Client: Which surface of the target does this binder cover?

Consultant: The target is a universal stress protein from Priestia. The 92-residue minibinder lies along an exposed strand and reaches the helices and loop around it. All structures and outcomes here are computed, not measured.

Client: The target sequence is: MYNKILAAVDGSKQAKEALGKAFSIASCYRTPLQILHVKEGDDKTKTSWHKRSNLNKLEDRQEFLREIDTMAVKYNITHKVHFRVGNPAEEIIRYANENDIELIVVGSRGFNRFQKVVLGSVSSRIIEKASCSVLLVK

The starting binder is: PSEEEVRNLAFELIEELLAFKPKDIAKLRIKFRPYAENRYKLKARWRAKEGTSALFEYKYLQTPKGMRDPFFTIKRYREPGSEGEDDDEDDE

Structure prediction before any mutation:
Amino acid sequence: MYNKILAAVDGSKQAKEALGKAFSIASCYRTPLQILHVKEGDDKTKTSWHKRSNLNKLEDRQEFLREIDTMAVKYNITHKVHFRVGNPAEEIIRYANENDIELIVVGSRGFNRFQKVVLGSVSSRIIEKASCSVLLVK
Amino acid sequence: PSEEEVRNLAFELIEELLAFKPKDIAKLRIKFRPYAENRYKLKARWRAKEGTSALFEYKYLQTPKGMRDPFFTIKRYREPGSEGEDDDEDDE
């Protein structure tokens, strides 16, 4: 039984599919869903999303938030969307540890689809280092 | 930081992350406070003139070199025409 679920998303199509699965799972357990996107880069006061992120374009960010709201309504669960800057695997692990996350949901291709591998370096790192269960969504 | 500086930060965050310019914002309500040593929290409830609304929270570490370790949370995001609460509930 999972009561604290984190979906880690990079804005890719595979991450959106993983997010849909995360909402479904959270609904089954009747628990809120935490959603985290980490922009790779320096930690700065402003979040410049136009570089090194699948959420670079304005329309993509607005569409991402619309899709999340639509899923939250569909599954009737509460949620929060978190944005951080840094190393994706490290920030995801840090958030999970600090918030006692019981399940991390990630896409099988990771946050960087550039390589088109079965399991990305971010997902591999999370599986290796996270102290909680990790669900890979293919 | 002054009230004006905090308000300017909120507008910058809204534009950078949510793409609404200050001129497109109809309402903006801000709470700003420290929550740990050199760590500050800005909570903003805002509504765009076209109807989009959101409640967000921005946390950061203040250093001599500036603001660091940003952590931005959107607690609620609503499209125009959506039925929803337009209240100022706090989670304190």
């Amino acid at each position: 039984m999972y009561n604290k679920i984190l979906a880690a998303v990079d804005g890719s199509k595979q991450a959106k599919e993983a997010l849909g699965k995360a909402f479904s799972i959270a609904s089954c357990y009747r628990t809120p869903l935490q959603i985290l996107h980490v922009k790779e880069g320096d930690d700065k006061t402003k979040t410049s999303w136009h570089k090194r992120s699948n959420l670079n374009k304005l329309e993509d960010r607005q569409e991402f938030l619309r899709e999340i709201d639509t899923m939250a309504v569909k599954y009737n669960i509460t949620h929060k969307v978190h944005f951080r800057v840094g190393n994706p695997a490290e920030e995801i692990i840090r958030y999970a540890n600090e918030n006692d996350i019981e399940l991390i949901v990630v896409g099988s291709r990771g946050f960087n689809r550039f390589q088109k591998v079965v399991l990305g370096s971010v997902s591999s790192r999370i599986i290796e280092k996270a102290s909680c269960s990790v669900l890979l969504v293919k | 930081p002054s009230e004006e500086e905090v308000r300017n930060l909120a507008f910058e965050l809204i534009e950078e992350l949510l793409a609404f310019k200050p001129k497109d914002i109809a309402k903006l309500r801000i709470k700003f406070r420290p929550y740990a040593e050199n760590r500050y929290k800005l909570k903003a409830r805002w509504r765009a003139k076209e109807g989009t609304s959101a409640l967000f929270e921005y946390k950061y570490l203040q250093t001599p070199k500036g603001m660091r370790d940003p952590f931005f949370t959107i607690k609620r995001y609503r499209e125009p025409g959506s039925e929803g609460e337009d209240d100022d509930e706090d989670d304190e």

Each step makes substitutions in the template, the best binder so far. Does A19M+F72I+T73Y do anything to binding at all?

Consultant: Yes, it greatly weakens predicted binding, leaving no reliable pose. In the template, A19 rests on target L58, F72 pairs its backbone with target F83, and T73 hydrogen-bonds to target H82. A bulky tyrosine may disturb this strand pairing, but the substitutions cannot be judged separately.

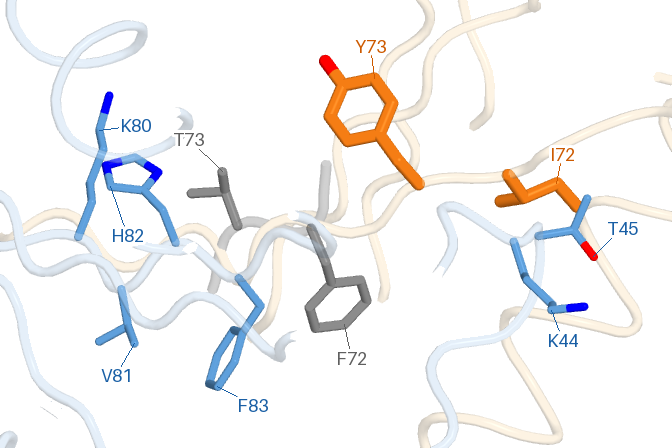
T73Y and F72I laid onto the template pose near target K80, H82 and F83, with old side chains gray, new ones orange and target residues blue. These views use one predicted model apiece and draw its polar contacts as dashes; the discussion ignores those that don't recur across predictions.

Client: Is D69I a gain or a loss, in your view?

Consultant: Seemingly a large loss, with no dependable predicted pose. Binder D69 forms a salt bridge with target R94 and a backbone hydrogen bond to target D43. Isoleucine cannot pair with arginine's charge, which probably explains the cost.

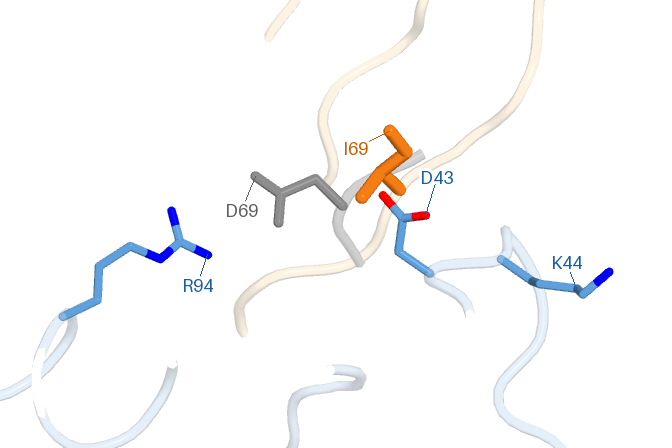
D69I laid onto the template pose near target D43, K44 and R94.

Client: Would R68N+T73Y+E79Y be a gain or a loss for binding?

Consultant: A large predicted loss, and the binder's placement becomes uncertain. Template R68 lies against target D43, T73 against target K80 and H82, and E79 against target R66. T73Y recurs in a poor variant, which makes it a suspect without isolating it.

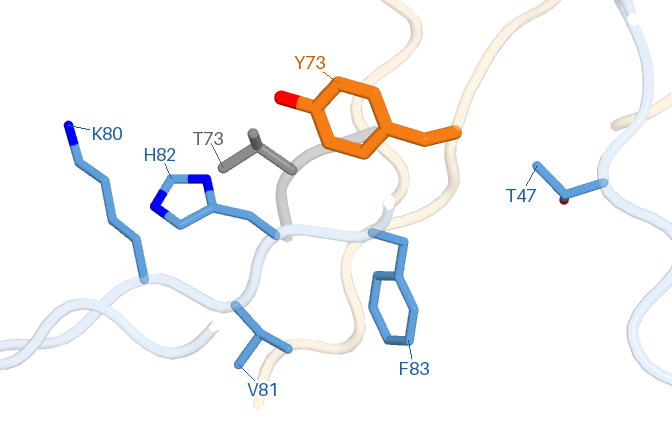
T73Y laid onto the template pose near target K80, V81 and H82.

Client: In which direction does L17W shift affinity?

Consultant: Upward; predicted affinity rises. In the binder's first helix, L17 touches target W49. Tryptophan keeps that contact and reaches target F83, though a backbone hydrogen bond to target R61 goes. Binder L18 and A19 also gain contact with target Q62. The larger ring plausibly fills space between the target's aromatic side chains. This becomes the template.

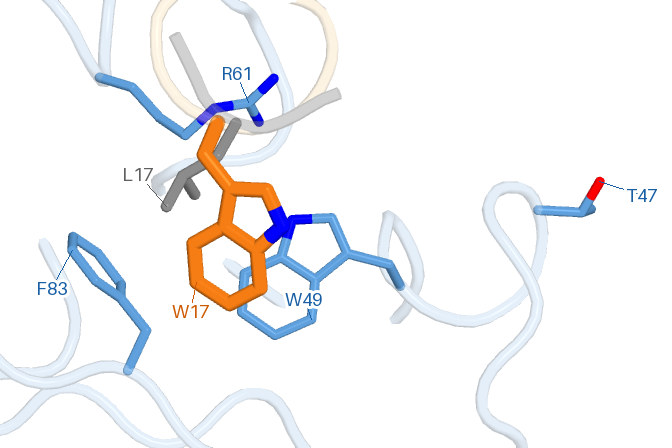
L17W with target W49, R61 and F83.

Client: What does F20L+F71Y+I74V+E79D do to the strength of the complex?

Consultant: It weakens it sharply in the prediction, and no credible pose emerges. Template I74 nestles against target L65 and F83, and E79 pairs with target R66, so shorter side chains may fall short. Binder F71 covers target H82, R84 and Y95, while F20 only grazes target Q62. Any of these substitutions could contribute.

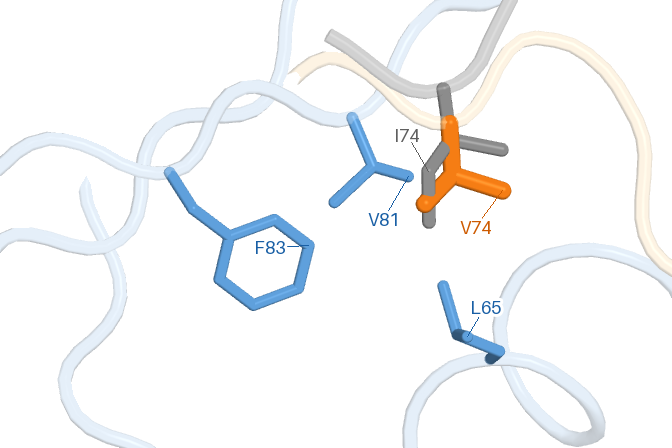
I74V with target L65, V81 and F83.

Client: Choose one label for A19G+F71L+K75I: beneficial, detrimental or neutral.

Consultant: Beneficial, as modelled, so all three enter the template. K75I removes a positive charge near target K80, and binder W17 regains the backbone bond to target R61. These may outweigh lost packing: binder G19 only brushes target L58, and L71 keeps target R84 but leaves H82 and Y95.

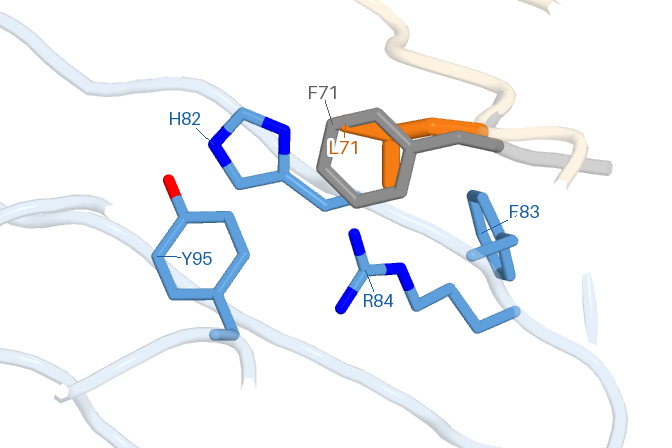
F71L with target H82, R84 and Y95.

Client: Does E16D do anything to binding?

Consultant: Not really; it is predicted to be neutral. Aspartate keeps the backbone bond to target R61 and adds a hydrogen bond to target T47, while binder Y58 bonds to the backbone of target K46. Exposed hydrogen bonds often merely replace bonds to water, perhaps the case here. The template stays.

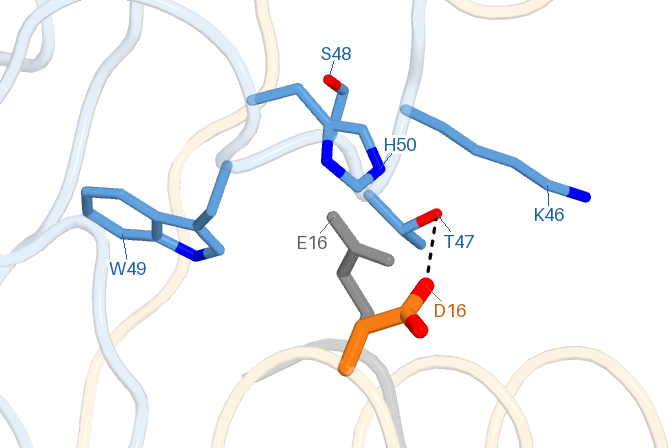
E16D with target K46, T47 and W49.

Client: Would you call L18F+Y40I+Y60D a gain or a loss?

Consultant: Seemingly neither; the prediction is a wash, and nothing is kept. Binder positions 40 and 60 sit on strands without lasting target contact, before or after. Binder position 18 trades a backbone bond to target Q62 for glancing contact with target L58 and Q62.

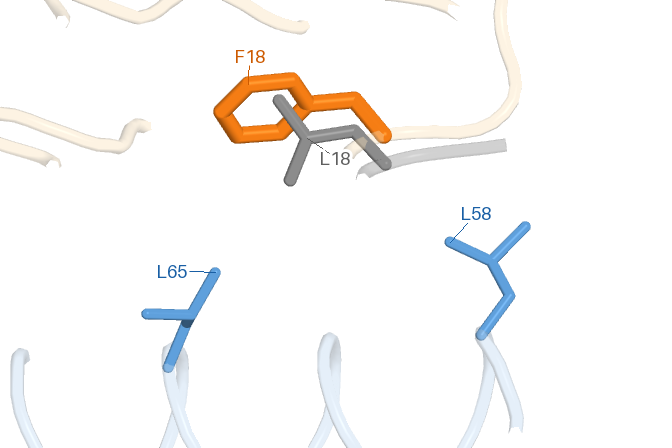
L18F with target L58 and L65.

Client: Would L13E+L71E+Y77G be a gain or a loss?

Consultant: A large predicted loss. New salt bridges join binder E13, E71 and R76 to target K46, R84 and D69, respectively. However, binder Y77's packing against target L65 vanishes, as do the bridges from binder D69 and E79 to target R94 and R66. Glycine may both uncover a hydrophobic patch and loosen the binder's strand.

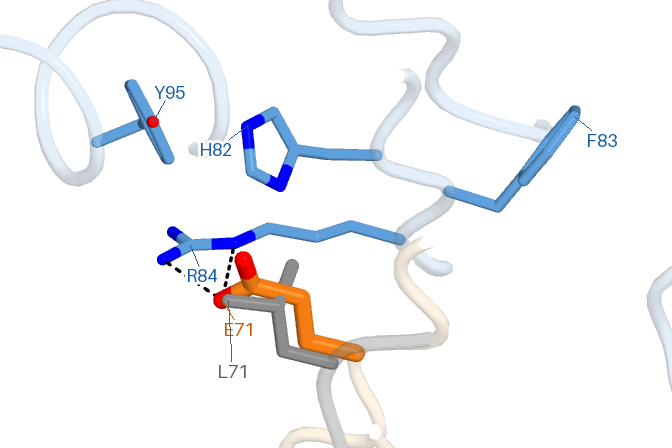
L71E with target H82, R84 and Y95.

Client: Which way does W17F+L18F+R68E+L71E shift affinity?

Consultant: Neither way; predicted affinity is about unchanged, and the template stands. Binder F17 still lies against target R61 and F83, suggesting a smaller aromatic can serve, and F18 keeps the backbone bond to target Q62. Binder position 68 leaves target K44, while E71 bonds to target H82 and pairs with target R84. L71E alone therefore seems unlikely to explain the previous step.

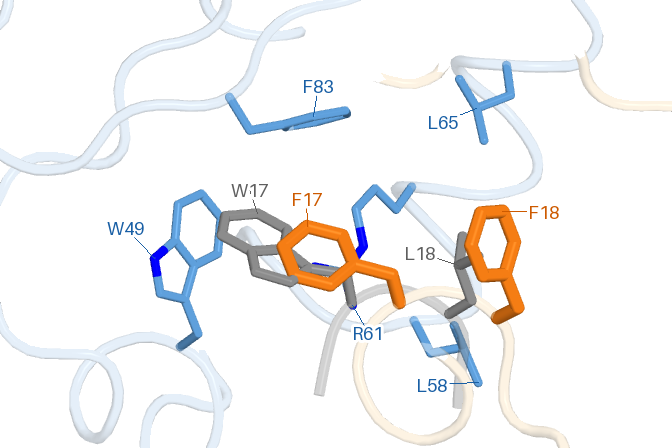
W17F and L18F with target W49, L58, R61 and F83.

Client: What does E12K+W17H+D69E do to the strength of the complex?

Consultant: It is predicted to weaken it. E12K removes a salt bridge to target K46, and the smaller, more polar histidine loses tryptophan's packing against target R61 and F83. Binder E69 still pairs with target R94, but sits near the like charge of target E98 instead of E91. Either lost interaction could be responsible.

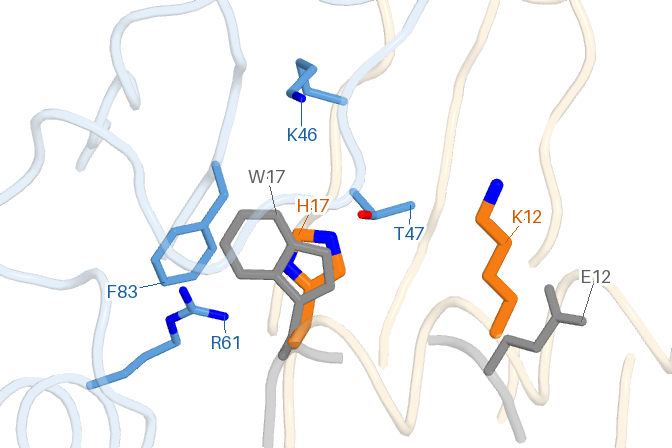
W17H and E12K with target K46, R61 and F83.

Client: Is E12N+E16N+L18F+L71D beneficial, detrimental or neutral?

Consultant: Strongly detrimental, by prediction. Binder positions 16 and 18 keep their backbone bonds, and D71 forms a salt bridge with target R84, but the bridge to target K46 is again lost. Aspartate also generally suits strands poorly. The contacts alone do not explain so large a drop.

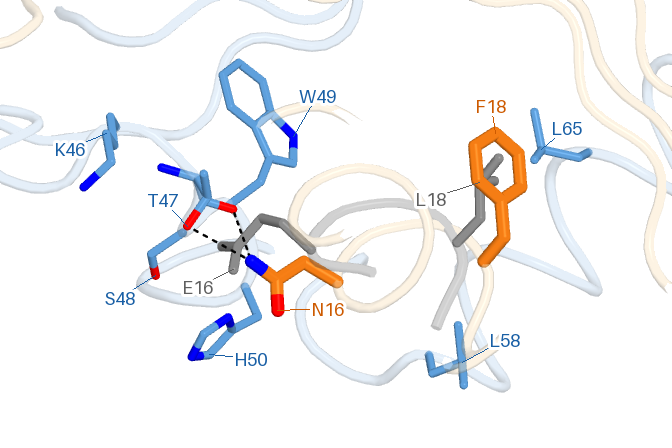
E16N and L18F with target T47, W49 and L58.

Client: Does E16H+L71Q+F72I affect binding at all?

Consultant: Yes, it weakens predicted binding, for no reason evident in the contacts. Binder H16 keeps the backbone bond to target R61, Q71 adds a hydrogen bond to target R84, and I72 still pairs with and touches target F83.

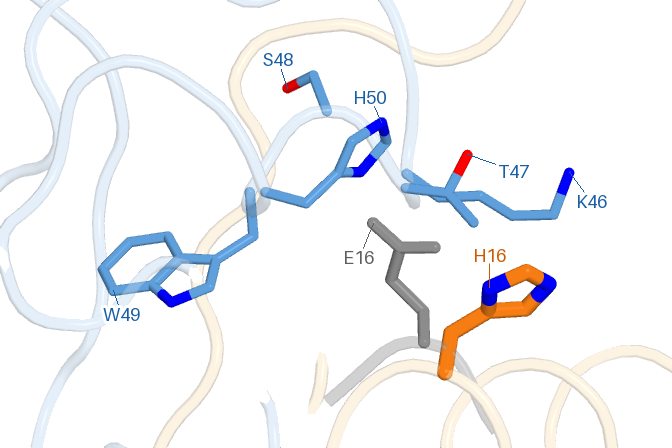
E16H with target T47, W49 and H50.

Client: In your view, is R78Y a gain or a loss?

Consultant: Seemingly a loss, going by the prediction. Neither side chain at this binder strand position makes persistent contact with the target, so the interface offers no explanation.

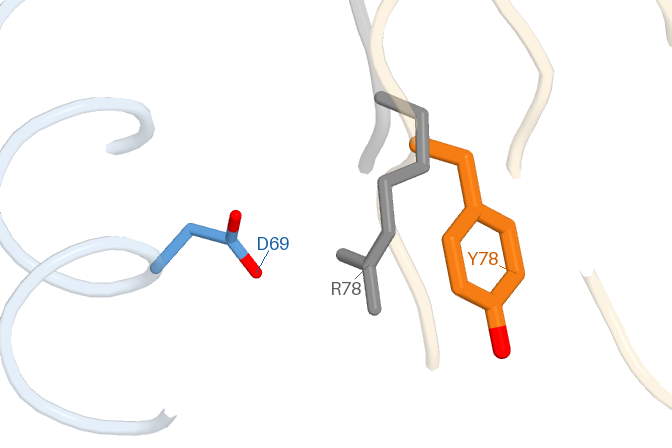
R78Y with target D69.

Client: Would L13V+E16D+M67K+L71M be a gain or a loss?

Consultant: A predicted gain, and it becomes the template. Binder M71 spreads across target H82, R84 and Y95, where leucine reaches only R84, and D16 now leans on target W49. Binder V13 and K67 give up faint contacts with the target's loop. Flexible, nonpolar methionine is a plausible contributor, since E16D alone is neutral, but no variant isolates it.

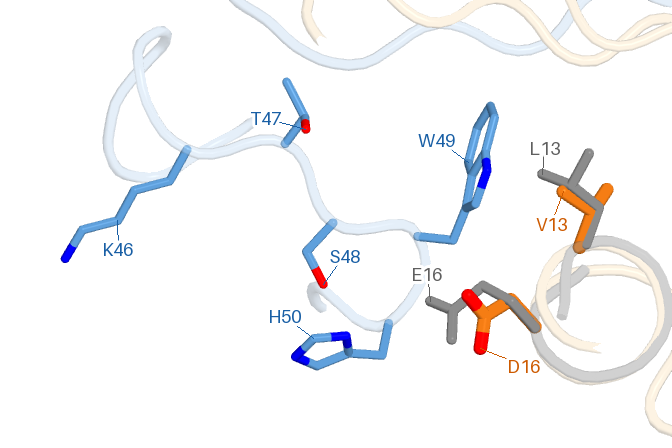
E16D and L13V with target K46, T47 and W49.

Client: Predict the direction in which L18P+R68L+P70I+I74L shifts affinity.

Consultant: Downward; predicted affinity drops steeply, with no trustworthy pose. Template L18 and R68 only skim the target, but P70 rests on target W49, and I74 touches target L65 while pairing with target V81. Proline may distort the binder's helix at 18, and removing it at 70 may slacken the loop.

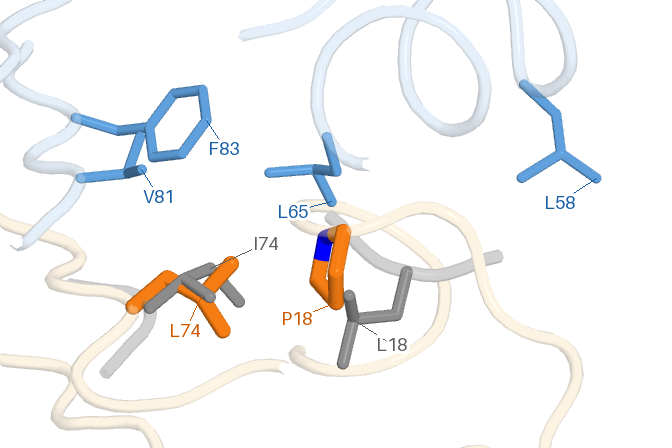
I74L and L18P with target L58, L65, V81 and F83.

Client: Which design ranks best overall?

Consultant: The one carrying L13V+E16D+L17W+A19G+M67K+F71M+K75I. It is predicted to bind far better than the start, with a confidently modelled interface.

Its sequence is: PSEEEVRNLAFEVIEDWLGFKPKDIAKLRIKFRPYAENRYKLKARWRAKEGTSALFEYKYLQTPKGKRDPMFTIIRYREPGSEGEDDDEDDE

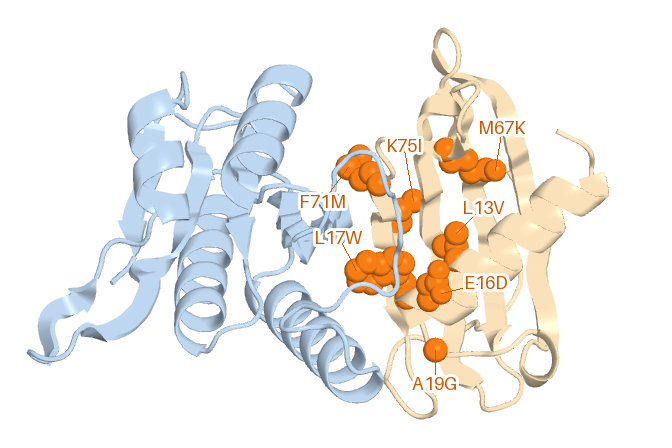
The whole final complex, with the target pale blue, the binder pale orange and side chains that differ from the start as orange spheres.

Client: What does this target want from a binder?

Consultant: The predictions favor a strand whose F72 and I74 pair with the backbone of target F83 and V81. Along it, they favor a flexible nonpolar residue at 71 over target H82, R84 and Y95, a small hydroxyl side chain at 73 for target H82, and hydrophobic residues at 74 and 77 against target L65. From the binder's helix, they favor a large aromatic at 17 reaching target W49, R61 and F83, the one gain traced to a single substitution. Around the rim, binder acids at 69 and 79 meet target R94 and R66, with the firmest evidence at 69.

They argue against making binder position 69 hydrophobic or putting tyrosine at 78. More tentatively, because these substitutions come in groups, they disfavor bulk at 73, isoleucine at 72, glycine at 77, proline at 18, losing the acid at 12, and a positive charge beside target K80. Extra salt bridges or hydrogen bonds do not by themselves ensure better predicted binding.